The starting design is a 66-residue minibinder that lays two helices against the HTH-type transcriptional repressor NsrR from Eubacteriales.

Target sequence: MLITKETDYALRILRALADGKRMTTAELARVEQVPLQFAYKILKKLQKNGIIRILRGPDGGSVLATELERVTLYRLMQAMEEDSSVSSCTKPGYECQWRKAHGDAVCRAHVHLTSIQKKLDDELDAKNLREILFGE

Starting binder sequence: NNKRKLSRREALRRLRRLRREFREDVREIRREARRSGKPEWGRKDIRLYYMMYVDEVAEALARYNQ

The predicted pose of the binder on its target:
């Protein structure tokens, strides 16, 4: 599935943080119906990618570290380490056995699937999360 | 599983990073628990971060074995 449950929960968490207020992991999990342990995992990935900041301590929580206008769905999927590839042959690092057997000849199917992949990636990158979540 | 496969080298590098980050998280939680005078919060938060660490290790191994 292209948009996994992890990415869906990440969208919900960012929706809850969108007004710039600090929220605890427990508050985020309750408000957005995200399992608490899953919420911790997602928040850690979001922080690693500069999208949120986690403030430690009993008075801490999570807060946006960037503007949602600077984050696209494509960038969010990258932060969750999701694979947007439409085919095995459009995956990074794919080594095609057919091409190896045919002197690295041009595969016309690969050319077309690469074009489809580009269109998908461009669409995932077309709108920022503020637009997606709130209609701007 | 919609995650990219990891090579052996990539998996080992990720596991070392995850261990280092978990150790840093525990140190930071203990410091904050001491500063705040709230040791029960510290113990609870460490347990949750340990479970997160275990889940991340399992994910890395699954991506290597993909």
């Amino acid at each position: 599935m292209l948009i996994t449950k992890e990415t869906d929960y990440a969208l919900r968490i960012l929706r809850a943080l969108a007004d710039g207020k600090r929220m605890t992991t427990a508050e985020l999990a309750r408000v957005e119906q995200v399992p608490l342990q899953f919420a911790y995992k997602i928040l850690k990935k979001l922080q690693k990618n500069g999208i949120i900041r986690i403030l430690r301590g009993p008075d801490g929580g999570s807060v946006l570290a960037t503007e949602l206008e600077r984050v696209t769905l494509y960038r969010l999927m990258q932060a969750m380490e999701e694979d947007s590839s439409v085919s095995s042959c459009t995956k990074p690092g794919y080594e095609c056995q057919w091409r190896k057997a045919h002197g690295d000849a041009v595969c016309r199917a690969h050319v077309h699937l690469t074009s489809i992949q580009k269109k998908l990636d461009d669409e995932l990158d077309a709108k920022n999360l503020r637009e997606i979540l709130f209609g701007e | 599983n919609n995650k990219r496969k990891l090579s052996r080298r990539e998996a080992l590098r990720r596991l070392r990073r995850l261990r280092r980050e978990f150790r840093e998280d525990v140190r930071e939680i203990r410091r904050e628990a001491r500063r705040s005078g709230k040791p029960e919060w510290g113990r609870k938060d460490i347990r949750l971060y340990y479970m997160m660490y275990v889940d991340e290790v399992a994910e890395a191994l699954a991506r290597y074995n993909q």

All structures here are computed models of the complex, and every outcome is a prediction drawn from them. The binder's first helix and the turn after it meet a target loop, Arg56 to Pro58. Its second helix crosses the target helix bearing Gln37, Tyr40, Lys41 and Lys44. Its N-terminal tail, along with Arg14 and Arg63, reaches an acidic target stretch, Glu81 to Asp83.

The first candidate changes the binder by Asn2→Gln and Glu32→Asp, and it underperforms the starting design in silico. Asn2 hydrogen-bonds to the backbone of target Met1 and Asp83, while Glu32 rests against target Arg56 and Gly57. Both changes preserve chemistry but alter reach, which may spoil those fits. The candidate cannot be placed reliably on the target, so its contacts are unknown.

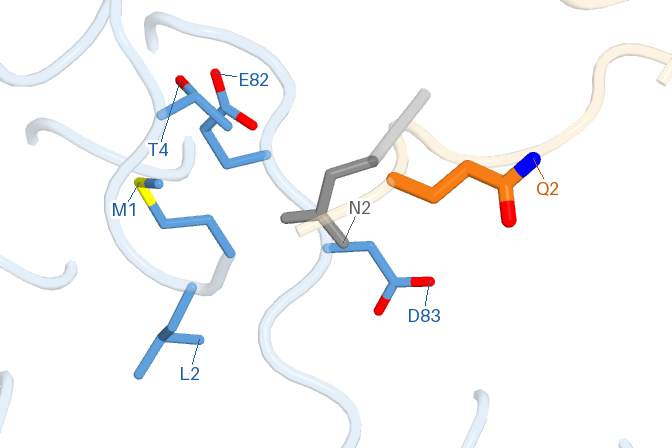
Asn2→Gln near target Met1, Thr4 and Asp83, with the old side chain gray, the new one orange and target residues blue. Throughout, dashed lines are the polar contacts of just the one model drawn; the text counts only contacts that most of the models share.

Combining Arg14→Leu, Leu48→Glu and Asp55→Arg also underperforms. The original residues form, respectively, a salt bridge with target Glu81, nonpolar contacts with target Leu36 and Tyr40, and a hydrogen bond to target Gln37. No dependable pose emerges, although removing a paired charge and putting an acid against a hydrophobic patch are both plausible costs.

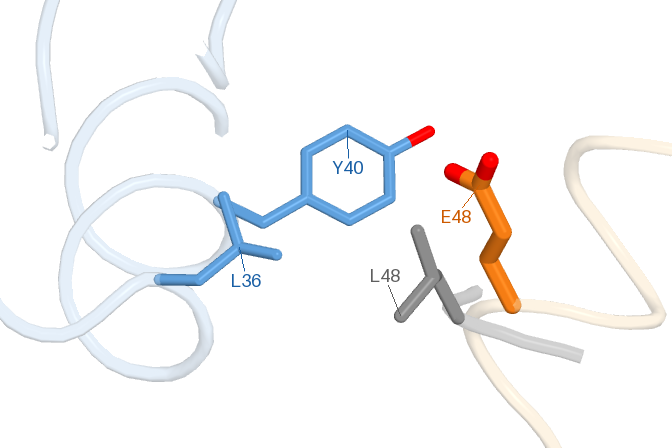
Leu48→Glu beside target Leu36 and Tyr40.

With Arg14→Tyr and Arg63→Gly, the binder again underperforms the start. Both arginines pair with target Glu81, and neither replacement carries a charge. Glycine also tends to destabilize helices. These explanations are tentative because the model settles on no clear arrangement.

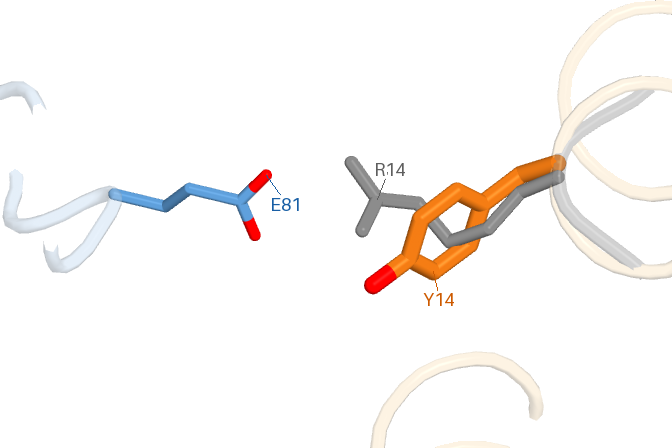
Arg14→Tyr near target Glu81, with the variant laid onto the earlier design's pose.

The single change Asp45→Glu outperforms the start by a wide margin in silico. Aspartate already hydrogen-bonds to target Tyr40. Glutamate keeps that bond and also packs against the tyrosine. Its extra methylene probably lets one side chain serve both sides of tyrosine's character, the polar hydroxyl and the aromatic ring. This candidate becomes the current lead.

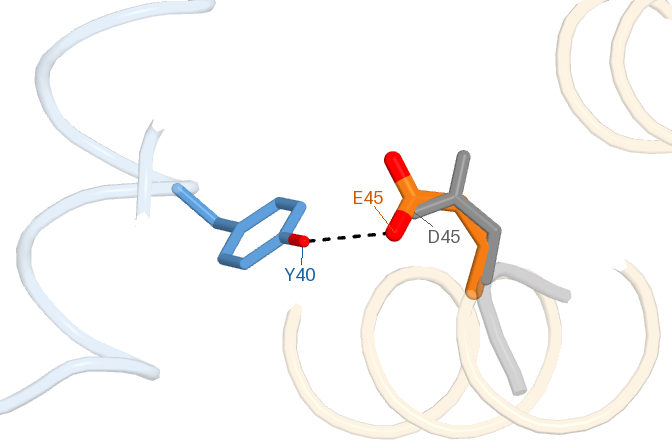
Asp45→Glu beside target Tyr40.

Together, Lys3→Leu, Glu21→Asp and Met52→Val outperform the current lead. Leu3 still touches target Glu81 but gives up the lysine's bonds to target Glu6 and Met80. The shorter Asp21 and Val52 both withdraw from target Lys44, though Val52 stays against target Tyr40 and Lys41. Lys44 now meets binder Tyr49 and trades its salt bridge with binder Asp25 for one with binder Glu56. Extra room around that lysine may help, but no single change can be credited. All three carry forward.

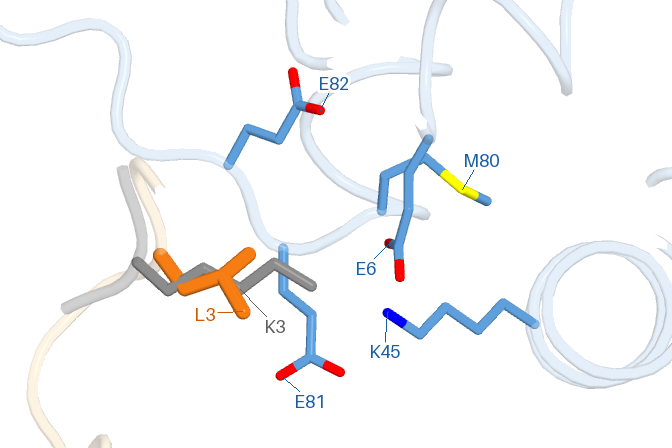
Lys3→Leu among target Glu6, Lys45, Met80 and Glu81.

A candidate bearing Arg4→Tyr and Glu28→Gln runs about level with the current lead and is not kept. Tyr4 spreads across target Glu81 to Asp83, where arginine touched only Asp83. Gln28 replaces a salt bridge to target Arg56 with a hydrogen bond, and binder Arg63 does likewise at target Glu81. Added packing may offset the lost charge pairing.

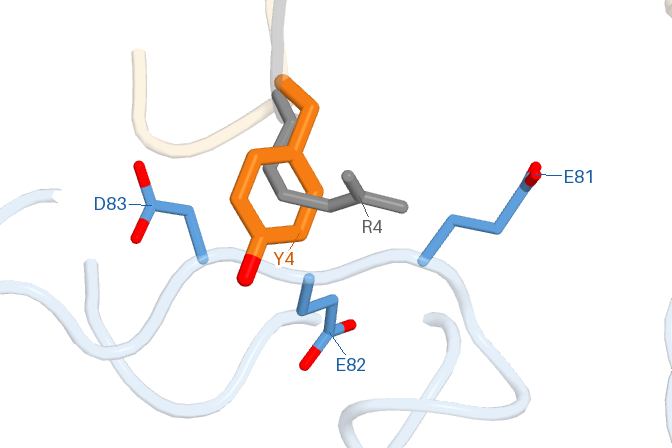
Arg4→Tyr alongside target Glu81, Glu82 and Asp83.

On its own, Arg14→Asp underperforms severely in silico. The salt bridge with target Glu81 disappears, and aspartate finds no lasting partner. A short acid has neither the reach nor the charge to engage this acidic stretch. The result suggests that losing Arg14 also hurt the earlier candidates with leucine or tyrosine here.

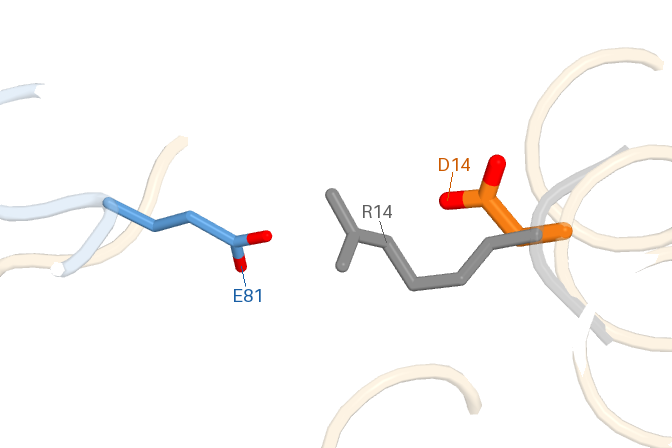
Arg14→Asp near target Glu81.

The pair Leu3→Lys and Leu48→Met outperforms the current lead. The restored lysine regains its salt bridge with target Glu6 and its hydrogen bond to the backbone of target Met80, despite lying near the like-charged target Lys45. Met48 covers the same target residues as leucine did, Leu36, Gln37 and Tyr40, and binder Asp25 pairs with target Lys44 again. The recovered polar contacts offer one explanation, but methionine's flexibility could also contribute. Both changes join the current lead.

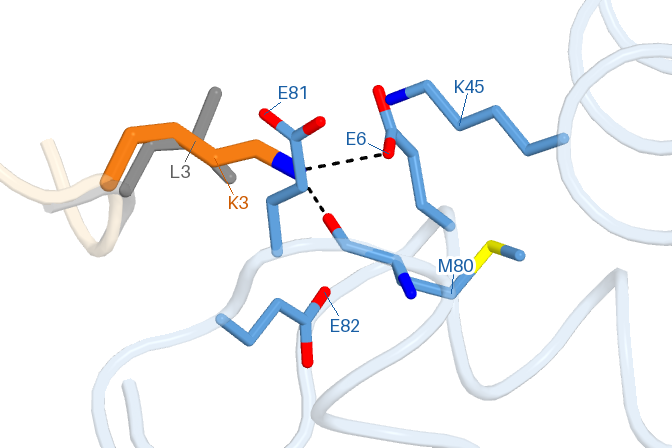
Leu3→Lys among target Glu6, Lys45, Met80 and Glu81.

Introducing Glu45→Met, Met48→Leu and Met51→Arg makes the binder underperform heavily. Met45 loses the hydrogen bond to target Tyr40 and only grazes that residue, while Arg51 retains little contact with target Gln37. Leu48 keeps its position's partners. Bonds from binder Tyr49 to target Arg56 and from binder Glu56 to target Lys44 also vanish, suggesting a poorer fit along the second helix.

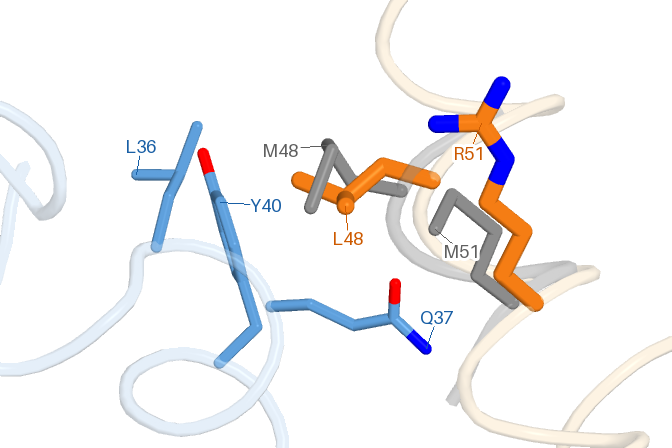
Met48→Leu and Met51→Arg beside target Leu36, Gln37 and Tyr40.

Glu28→Leu with Glu32→Met likewise underperforms by a large margin. Met32 still lies against target Arg56 and Gly57, but Leu28 hardly reaches the arginine with which glutamate formed a salt bridge. Nonpolar side chains appear to be a poor substitute for negative charge beside this basic residue.

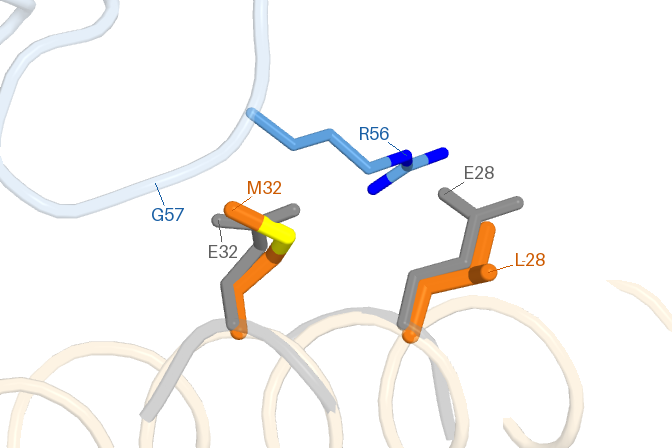
Glu28→Leu and Glu32→Met near target Arg56 and Gly57.

Met48→Ile roughly matches the current lead in silico, and methionine stays. The branched isoleucine keeps target Tyr40 but lets go of Leu36 and Gln37, and binder Val52 slips away from that tyrosine. These particular packing contacts seem to be dispensable here.

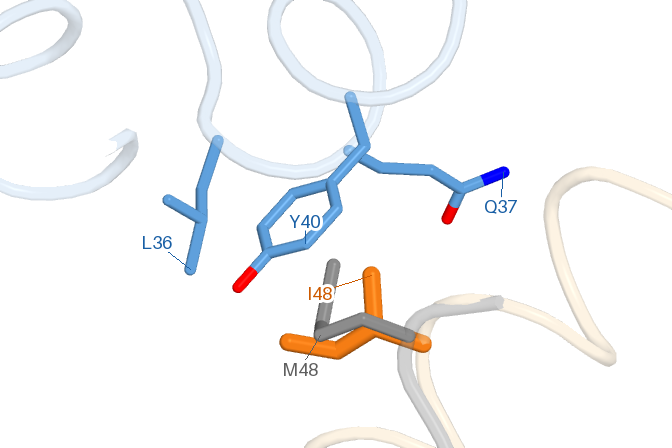
Met48→Ile beside target Leu36, Gln37 and Tyr40.

The candidate with Lys3→Leu, Ser36→Gly and Met48→Phe greatly underperforms. Leu3 forfeits the bonds to target Glu6 and Met80, Gly36 leaves target Pro58, and Phe48 touches target Leu36 and Tyr40 but not Gln37. Leu3 was once part of an improved design, so it may not explain the whole drop. Glycine's flexibility or the rigid phenyl ring could add to the cost.

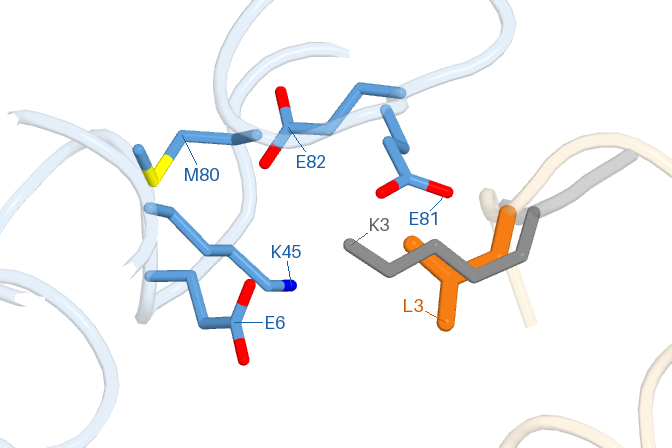
Lys3→Leu near target Glu6, Lys45, Met80 and Glu81.

Making Arg4→Gln and Lys38→Arg leaves performance essentially unchanged, and neither is adopted. Position 4 only brushes the target with either side chain, and Arg38 leans on target Pro58 as lysine did. Both positions appear tolerant.

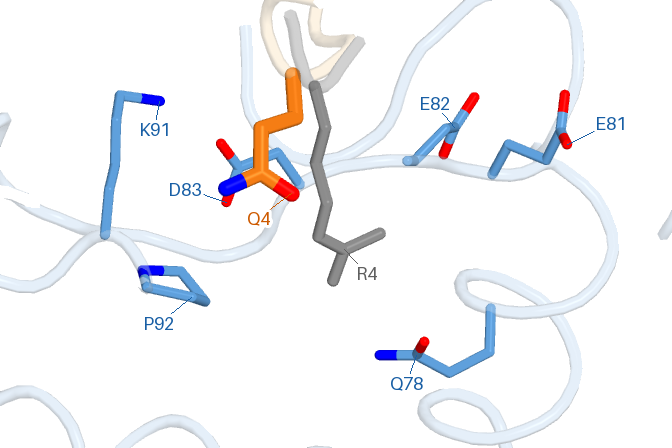
Arg4→Gln near target Glu81, Asp83 and Pro92.

Lys38→Ser is also on a par with the current lead, which stands. Serine maintains contact with target Pro58, although binder Ser36 loses it. Binder Ile29 and Trp41 gain contacts with target Arg56, and Trp41 hydrogen-bonds to the backbone of target Gly57. A positive charge at position 38 therefore seems unnecessary.

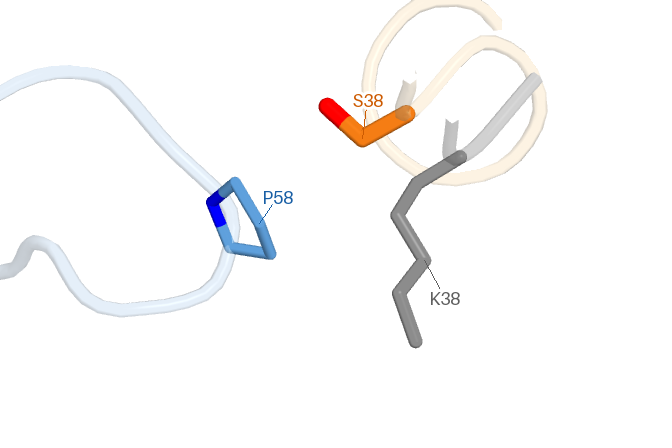
Lys38→Ser beside target Pro58.

Asn2→Leu, Glu32→Arg and Trp41→Ile together underperform sharply in silico. Leu2 loses the hydrogen bonds to target Met1 and Asp83, and Ile41 abandons target Gly57 and Pro58, which tryptophan's broad ring covered. Arg32 contacts the loop farther along, away from target Arg56, perhaps through charge repulsion. Binder Asp25, Ser36 and Lys38 also lose their hold on that loop, so the damage cannot be traced to one change.

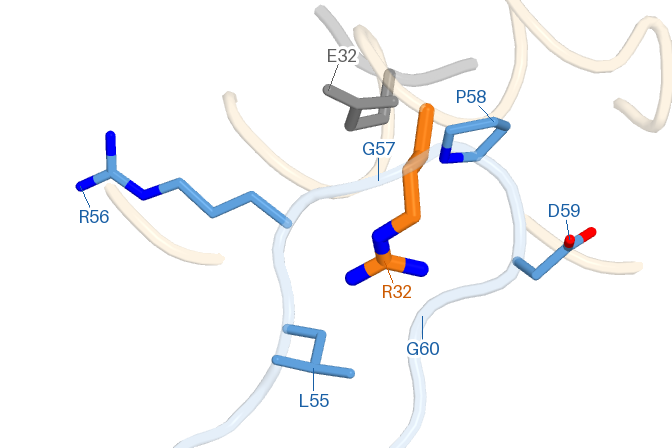
Glu32→Arg along target Leu55 to Gly60.

Val52→Ile underperforms the current lead. Both side chains sit against target Tyr40 and Lys41, and binder Lys3 even gains a salt bridge with target Glu82. The contacts do not explain the decline.

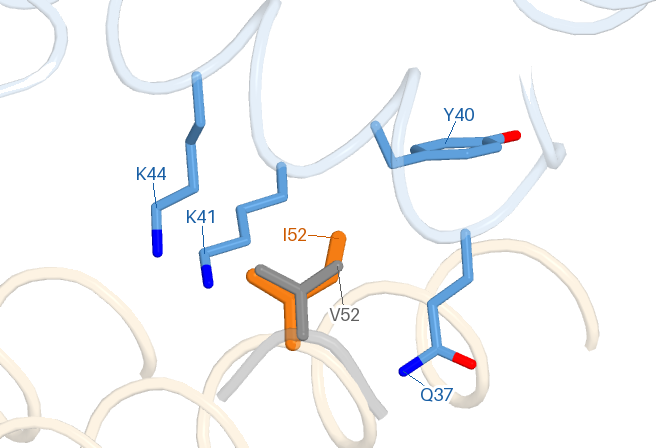
Val52→Ile among target Gln37, Tyr40, Lys41 and Lys44.

Met51→Leu plus Glu59→Asp comes out about even and is not carried forward. Leu51 preserves the packing against target Gln37 and adds a backbone hydrogen bond to it. Asp59 loses the salt bridge to target Lys41 but also escapes the like charges of target Glu6 and Glu81. Binder Glu56 switches from target Lys44 to Lys41, so gains and losses may cancel.

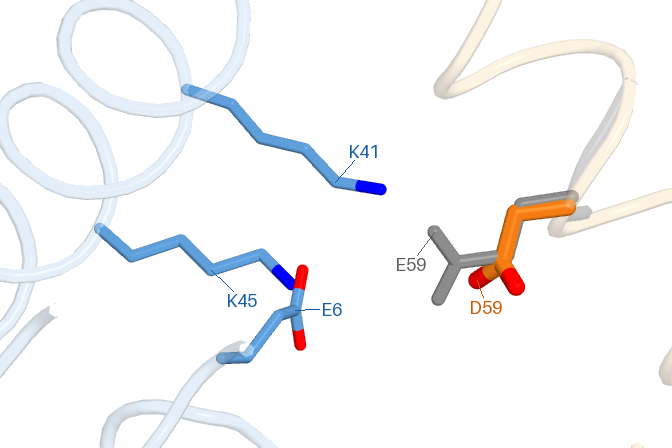
Glu59→Asp near target Glu6, Lys41 and Lys45.

A candidate combining Lys3→Tyr, Asp25→Phe and Tyr49→Phe underperforms badly. It removes the charges that pair Lys3 with target Glu6 and Asp25 with target Lys44 and Arg56. It also deletes the hydroxyl of Tyr49, a hydrogen-bond partner of that arginine. Lost polar contacts are a likely cause, though there is no trustworthy pose to inspect.

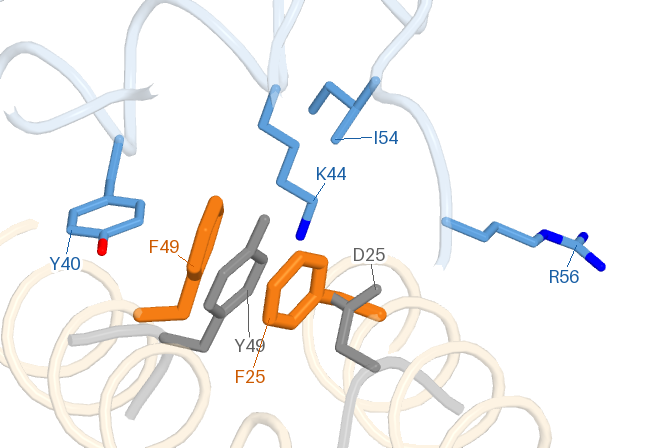
Asp25→Phe and Tyr49→Phe near target Tyr40, Lys44, Ile54 and Arg56.

With Glu45→Lys alone, the binder far underperforms the current lead in silico. Lysine makes no stable contact where glutamate both bonded to and packed against target Tyr40. Binder Asp25 and Tyr49 lose their bonds to target Arg56, and binder Glu56 its bridge to target Lys44. As with methionine here, the spreading losses suggest that Glu45 helps seat the binder, and a positive charge may further disfavor this basic face.

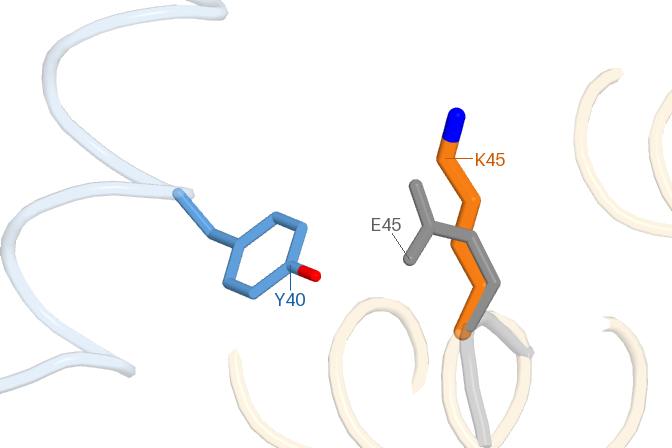
Glu45→Lys beside target Tyr40.

The best design overall carries Glu21→Asp, Asp45→Glu, Leu48→Met and Met52→Val. It far outperforms the starting design in silico, and its interface is modeled with confidence.

Final binder sequence: NNKRKLSRREALRRLRRLRRDFREDVREIRREARRSGKPEWGRKEIRMYYMVYVDEVAEALARYNQ

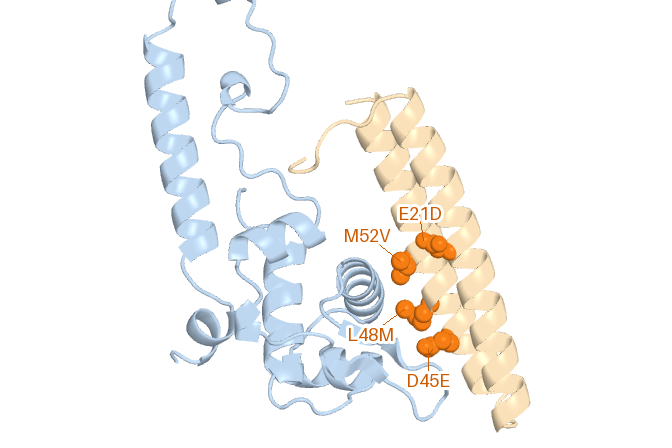
The whole final complex, with the target pale blue, the binder pale orange and side chains that differ from the start as orange spheres.

The predictions favor a binder that packs around target Tyr40 and complements the charges on either side. The clearest preferences are glutamate at binder position 45, to bond with and lie against that tyrosine, and arginine at 14, to pair with target Glu81. Nearby packing is served by methionine or isoleucine at binder position 48 and by valine rather than isoleucine at 52.

Combined changes give less direct support to acids at binder positions 25 and 28 and tyrosine at 49, all facing target Arg56. They similarly favor binder Trp41 over target Gly57 and Pro58, and the polar contacts of Asn2 and Lys3 in the binder's tail. Binder positions 4 and 38 allow variation. The predictions argue against reversing the charge at 14 or 45, and against exchanging the polar partners of target Arg56 for hydrophobic side chains.